# Side-chain substitutions in a minibinder against an HMA domain-containing protein

Our target is a bacterial HMA domain-containing protein.

Target sequence: MVKKYRVLGLHCEGCANSVTQAIQALQAKAKVKVDLEKKQIAVDGVDDDATIRQAVGNAGFIYAGPI

Starting binder sequence: GPPVTYEDVEELMKKLVKAAKKGDKKKFRKTMKKFKKAVKKVVSKEMFIKFAKNFFKQIKDLVEKEHPEIAAEAEKAEENAEEDEDSN

In silico complex, binder last:
């Protein structure tokens, strides 16, 4: 199931890699797509919003909640 | 006035990136002060430090070739993120 989240601070290509790696560090099988224009991420393979919140914060971005 | 929102923070970040890319040092400094105030209202001290350091590093990397003076200001802001919460 794919879930979308709003994430503040996504302003470069390196940001996409950082947030993806942070999520995959907590759930290795996760698939992550980052929309830098909309400041959103789409995550498949993680059902727990709290895991995404933790990963986003660990990467140095602001978790603004599920969409 | 109305409370600060995540949208307000994102708009200030867009303005910072735009000013940095243009090399507009005065606008960058003005907007950076507003940005720091806004972020402090929507996140904890600990998250502010992480977020600010990460964002200013992004700015530095973005413009270090084209606008080294702004990259230097961003690097300084990154280094001083902890101190900013204690100063004036």
């Amino acid at each position: 199931m794919v879930k979308k989240y709003r994430v503040l601070g996504l302003h470069c290509e390196g940001c996409a890699n950082s947030v993806t790696q942070a999520i995959q560090a907590l759930q290795a099988k996760a698939k992550v797509k980052v929309d830098l224009e909309k400041k959103q991420i789409a995550v498949d393979g993680v059902d727990d919003d709290a895991t995404i919140r933790q990963a986003v914060g660990n990467a140095g971005f602001i978790y603004a909640g599920p969409i | 006035g109305p409370p600060v929102t995540y949208e307000d923070v994102e708009e200030l970040m867009k303005k910072l990136v735009k000013a940095a890319k243009k090399g507009d040092k005065k606008k960058f400094r003005k907007t950076m002060k507003k940005f720091k105030k806004a972020v402090k209202k929507v996140v904890s001290k600990e998250m502010f430090i992480k977020f600010a350091k990460n964002f200013f590093k992004q700015i530095k990397d973005l413009v270090e070739k084209e606008h080294p003076e702004i990259a230097a200001e961003a690097e300084k802001a990154e280094e001083n993120a902890e101190e900013d919460e204690d100063s004036n």

Every structure here is computed rather than measured, so take each effect on binding as a prediction.

## F51V

Our first variant carries F51V, and the predicted verdict is stabilizing for binding. In the binder's helix 3, Phe51 lies against target Leu8, Gly9, Phe61 and Ile62, whereas valine reaches only Ile62. Binder Val9 and Glu10 leave target Leu8, and Glu10 gains a salt bridge to target Lys39. The smaller side chain may let the helices settle more comfortably. We keep Val51 in the parent sequence, the best design so far, on which each new variant is built.

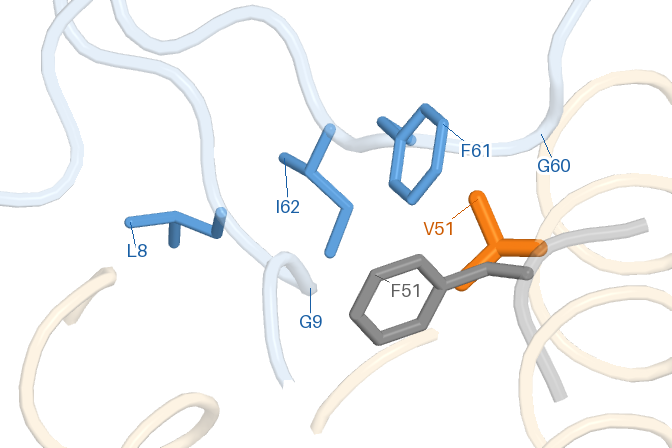
F51V beside target Leu8, Gly9, Gly60, Phe61 and Ile62, with the old side chain gray, the new one orange and target residues blue. The close-ups each come from a single predicted structure, whose polar contacts are dashed; the text follows the consensus of the predictions, so the two can differ.

## Y6F/M13R

Our model suggests that Y6F/M13R hinders recognition of the target. Both substitutions sit in the binder's helix 1. Phe6 keeps tyrosine's contacts with target Leu8, Ile62 and Ala64. Arg13 hydrogen-bonds to target His11 but gives up methionine's contact with Gly9, while binder Glu10 loses its hold on target His11 and Lys39. Arginine may be competing with its acidic neighbor, though we cannot separate the two substitutions. Neither is kept.

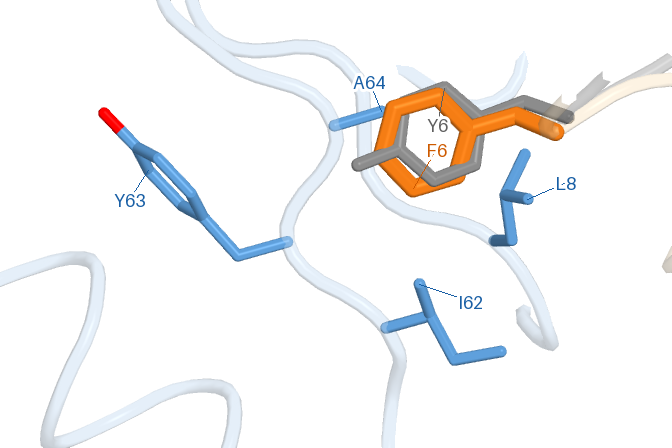
Y6F with target Leu8, Ile62, Tyr63 and Ala64.

## K50T

We set K50T against the parent sequence, and its computed binding is inferior. From helix 3, binder Lys50 hydrogen-bonds to target Asn58. Threonine only brushes target Gly57, Asn58 and Gly60, and is probably too short to make that bond. Lys50 stays.

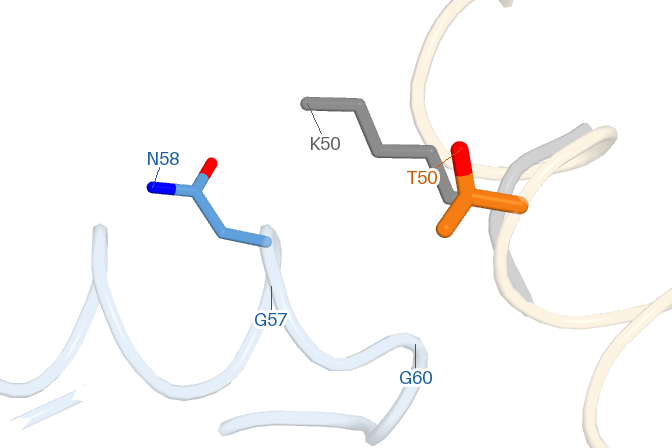
K50T near target Gly57, Asn58 and Gly60.

## M13L

For M13L, predicted affinity shows a decline from the parent sequence. Binder Met13 rests on Gly9 and His11 in a target loop, and leucine retains only His11. Binder Phe55 also loses target His11, and binder Gln58 loses target Cys12. Leucine and methionine are both hydrophobic, so the difference is likely one of shape: methionine is longer, unbranched and more flexible. We keep Met13.

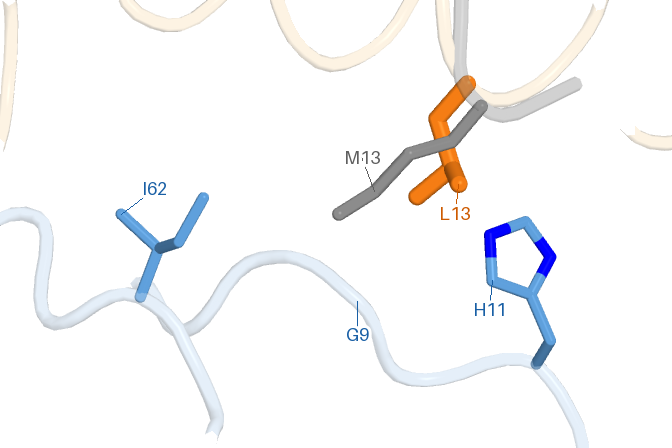
M13L with target Gly9, His11 and Ile62.

## Q58N/L62M

Once Q58N/L62M is in place, the binder is expected to hold the target more tightly. Both positions lie in the binder's helix 3. Shortening Gln58 to asparagine preserves contact with target Cys12 but removes a hydrogen bond to the backbone of target Gly9. Met62 reaches target His11, where Leu62 has no lasting contact.

Meanwhile, binder Val9, Glu10 and Met13 settle against target Leu8, and the salt bridge to target Lys39 goes. The added packing may outweigh the lost polar bonds, but neither substitution can take the credit alone. Both go forward.

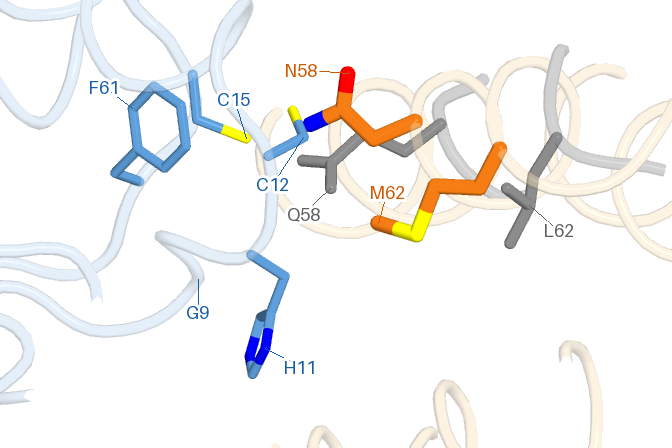
Q58N/L62M among target Gly9, His11, Cys12, Cys15 and Phe61.

## Y6L/V39L

This variant carries Y6L/V39L, and the modeled verdict is stabilizing for binding. Binder Leu6 holds target Ile62 and Ala64 without tyrosine's contact to Leu8. In helix 2, binder Val39 has no regular partner on the target, and leucine just grazes Ile62.

Elsewhere, binder Glu10 gains a hydrogen bond to the backbone of target Gly9, binder Lys14 meets target His11, and the bond from binder Lys50 to target Asn58 reappears. Binder Val9 and Met13 leave target Leu8, and binder Val43 leaves target Ile62. The benefit may come from this readjustment, and we carry the pair forward.

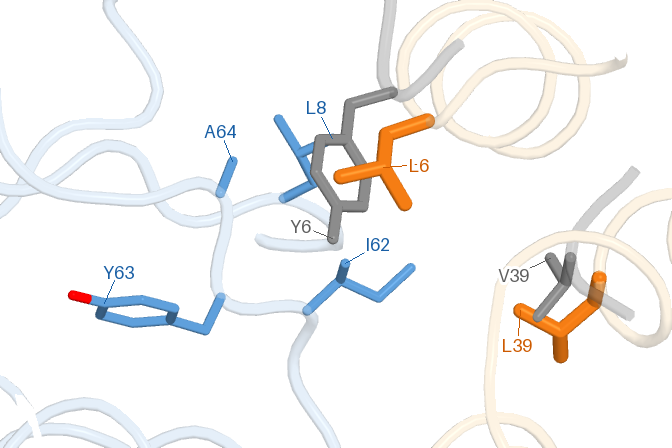
Y6L/V39L with target Leu8, Ile62, Tyr63 and Ala64.

## E10D

Our model suggests that E10D enhances recognition of the target. In helix 1, binder Glu10 already touches target Leu8 and hydrogen-bonds to His11 and the Gly9 backbone. Aspartate keeps all of this, adding a backbone hydrogen bond with His11 and a salt bridge to target Lys39.

The charge is the same, so the shorter side chain presumably fits more closely against the loop. That seems to compensate for binder Lys14 and Val17 leaving target His11, and binder Asn54 leaving target Phe61. Asp10 joins the parent sequence.

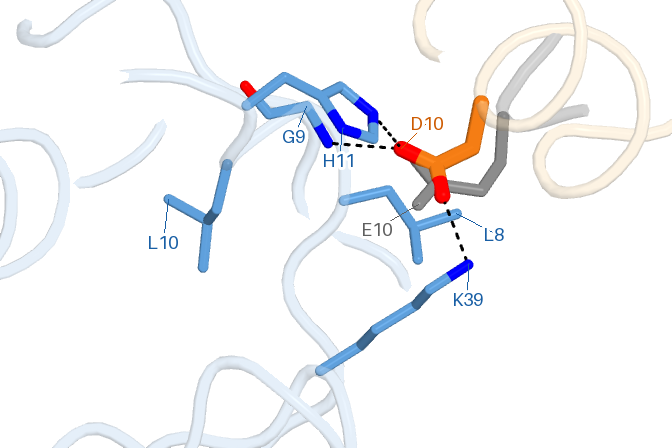
E10D beside target Leu8, Gly9, Leu10, His11 and Lys39.

## M13A

When we compare M13A with the parent sequence, its predicted binding is far inferior. Binder Met13 covers target Gly9 and His11, but alanine scarcely reaches His11. Binder Val51 and Asn54 pick up target Gly60 and Ala59, respectively, which apparently cannot make up for the space left at the loop. We retain methionine.

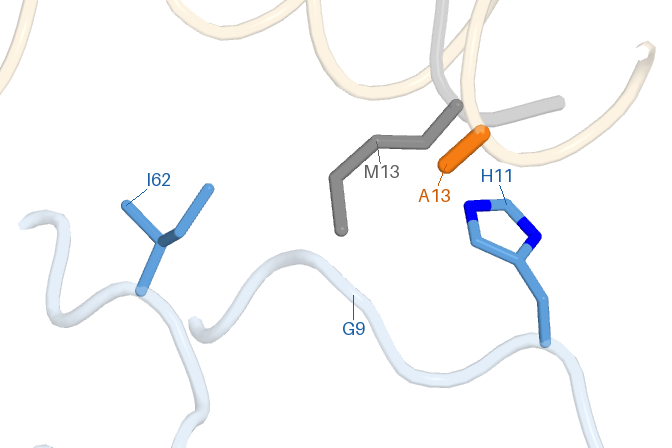
M13A near target Gly9, His11 and Ile62.

## K50T/N58F

For K50T/N58F, computed affinity shows a steep decline from the parent sequence. Binder Thr50 trades lysine's hydrogen bond to target Asn58 for contact with Gly57. At the binder's own position 58, asparagine touches only target Cys12, while phenylalanine spreads over Cys12, Gly14, Cys15, Ser18 and Phe61.

The pose also shifts: binder Leu6 loses target Ile62 and Ala64, and binder Met13 moves from target His11 to Phe61 and Ile62. The ring may gain its contacts at the expense of helix 1, but K50T is unfavorable alone in an earlier parent, so we cannot assign the whole loss to phenylalanine. We drop both.

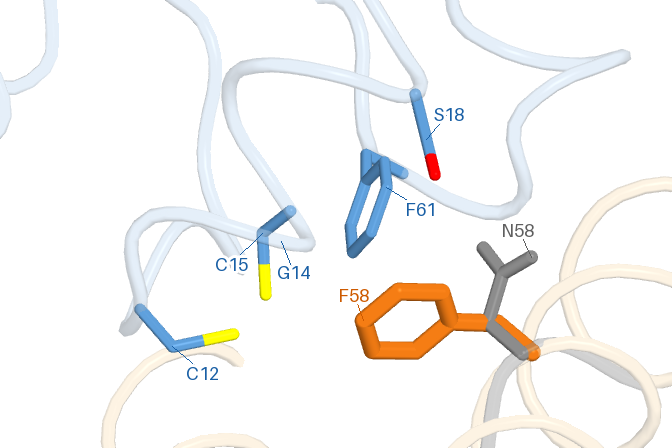
N58F, with the old binder laid onto the new pose, beside target Cys12, Gly14, Cys15, Ser18 and Phe61.

## M13L alongside Asp10

With M13L placed in the current parent sequence, the binder is predicted to hold the target much more loosely. Again, leucine keeps target His11 and loses Gly9. Nothing else changes among the contacts, so they do not explain why the penalty is larger here. Met13 remains.

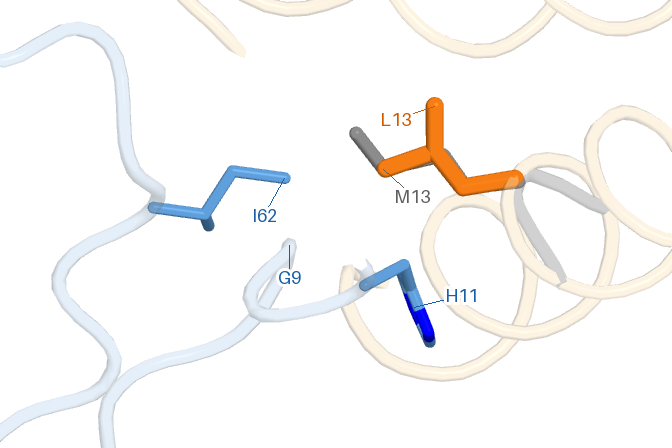
M13L beside target Gly9, His11 and Ile62.

## L6M/N54D

Here the change is L6M/N54D, and the predicted verdict is strongly destabilizing for binding. In the parent sequence, Leu6 sits on target Ile62 and Ala64, and Asn54, in helix 3, sits on target Gly60. The variant cannot be placed reliably on the target, so we have no new contacts to read. Burying a charge against Gly60 could be costly, but that is conjecture, and neither substitution is isolated. Both are set aside.

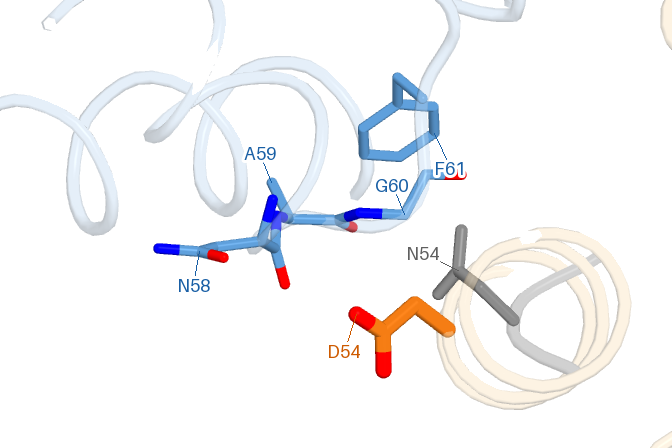
N54D near target Asn58, Ala59, Gly60 and Phe61.

## V51F

Our model suggests that V51F greatly hinders recognition of the target. Restoring the binder's original phenylalanine extends its reach from target Ile62 to Leu8, Gly9 and Phe61 as well. Yet binder Asp10 loses its hydrogen bonds to target Gly9 and His11. The ring plausibly crowds the loop that aspartate needs to approach. We stay with Val51.

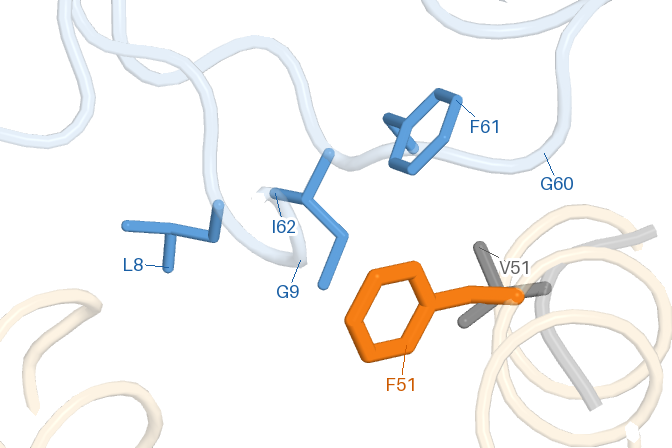
V51F among target Leu8, Gly9, Gly60, Phe61 and Ile62.

## K76E

Set against the parent sequence, K76E is indistinguishable in computed binding. Position 76 lies in the binder's helix 4, where neither lysine nor glutamate keeps contact with the target, which probably explains why reversing the charge matters so little. Lys76 stays.

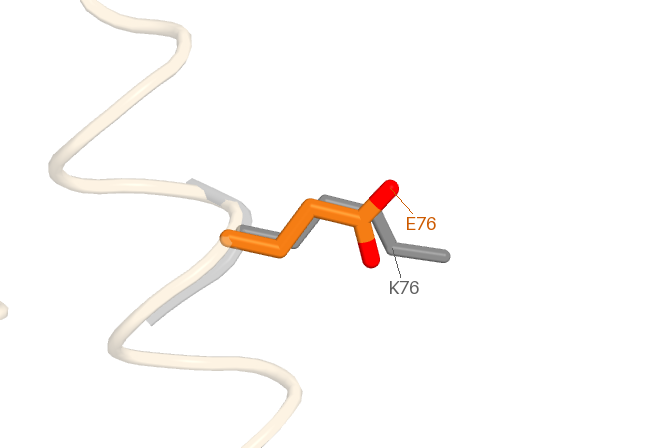
K76E, with no target residue close enough to be drawn.

## L6Y

For L6Y, predicted affinity shows no real departure from the parent sequence. Either side chain lies on target Ile62 and Ala64, and with tyrosine, binder Glu7 also touches target Leu8. This strand surface seems to accept both shapes, which cautions us against crediting Leu6 alone for the Y6L/V39L result. The parent sequence keeps leucine.

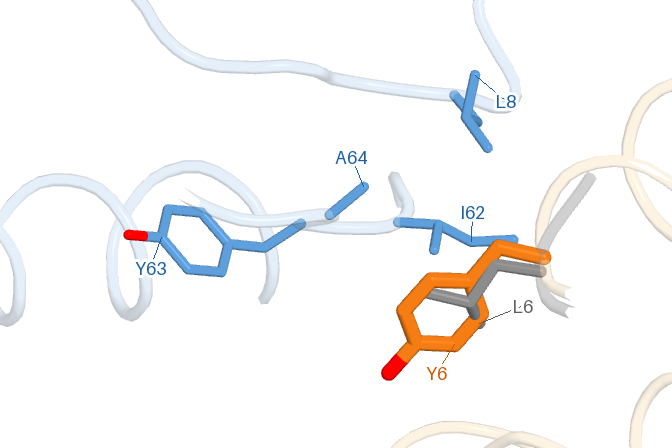
L6Y with target Leu8, Ile62, Tyr63 and Ala64.

## V17I

Once V17I is made, the binder is expected to hold the target more loosely. In helix 1, binder Val17 only skims target His11, while isoleucine rests against it. Binder Lys14 now meets His11 too, but comes close to target Lys39. Repulsion between these positive charges may outweigh the extra packing. We keep Val17.

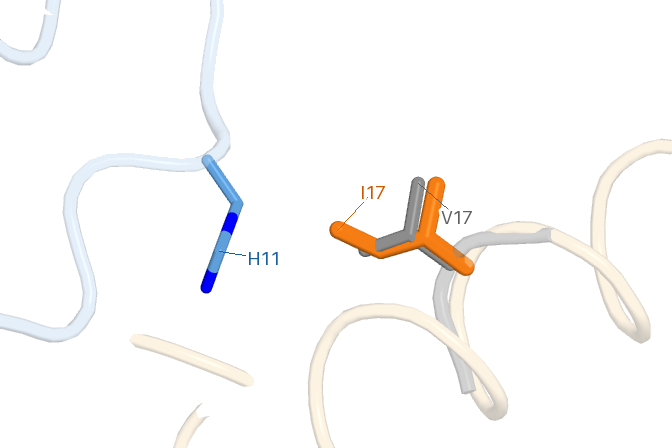
V17I beside target His11.

## V51L

We weigh V51L against the parent sequence, and its modeled binding is far inferior. Leucine adds target Gly60 and Phe61 to valine's contact with Ile62. Around it, binder Met13 exchanges target His11 for Ile62, and binder Met47 and Asn54 lose target Gly57 and Gly60, respectively. As with phenylalanine, extra bulk here appears to dislodge neighboring contacts. Val51 stays.

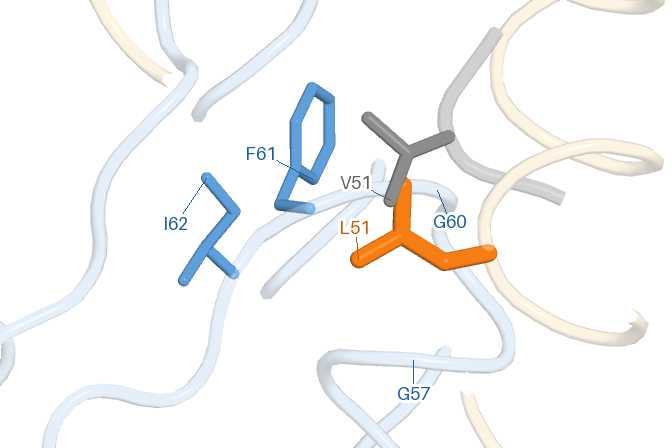
V51L near target Gly57, Gly60, Phe61 and Ile62.

## Y6L/E10D/V39L/F51V/Q58N/L62M

Together, these substitutions give the best design of the series. It is predicted to bind far better than the starting sequence, and its interface is modeled with confidence.

Final binder sequence: GPPVTLEDVDELMKKLVKAAKKGDKKKFRKTMKKFKKALKKVVSKEMFIKVAKNFFKNIKDMVEKEHPEIAAEAEKAEENAEEDEDSN

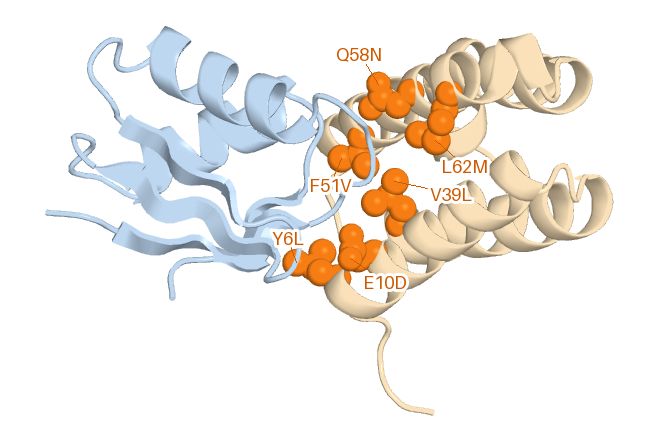
The whole final complex, with the target pale blue, the binder pale orange and the side chains that differ from the start as orange spheres.

So what does this target want from a binder? In helix 1, the predictions favor a short acid, Asp10, which engages target Gly9, His11 and Lys39, and a long, flexible Met13 against the same loop. Binder position 6 takes leucine or tyrosine over target Ile62 and Ala64, and binder Glu7 pairs with target Arg6.

In helix 3, they favor a compact Val51 on target Ile62 and a long hydrogen-bond donor, Lys50, reaching target Asn58. Binder Asn58 and Met62, favored as a pair, both end up against target Cys12, while binder Met47 and Asn54 cover target Gly57 and Gly60.

On the binder, the predictions argue against shortening or branching position 13, shortening position 50, and enlarging positions 17 or 51. They favor added packing only where it leaves the surrounding interactions in good order.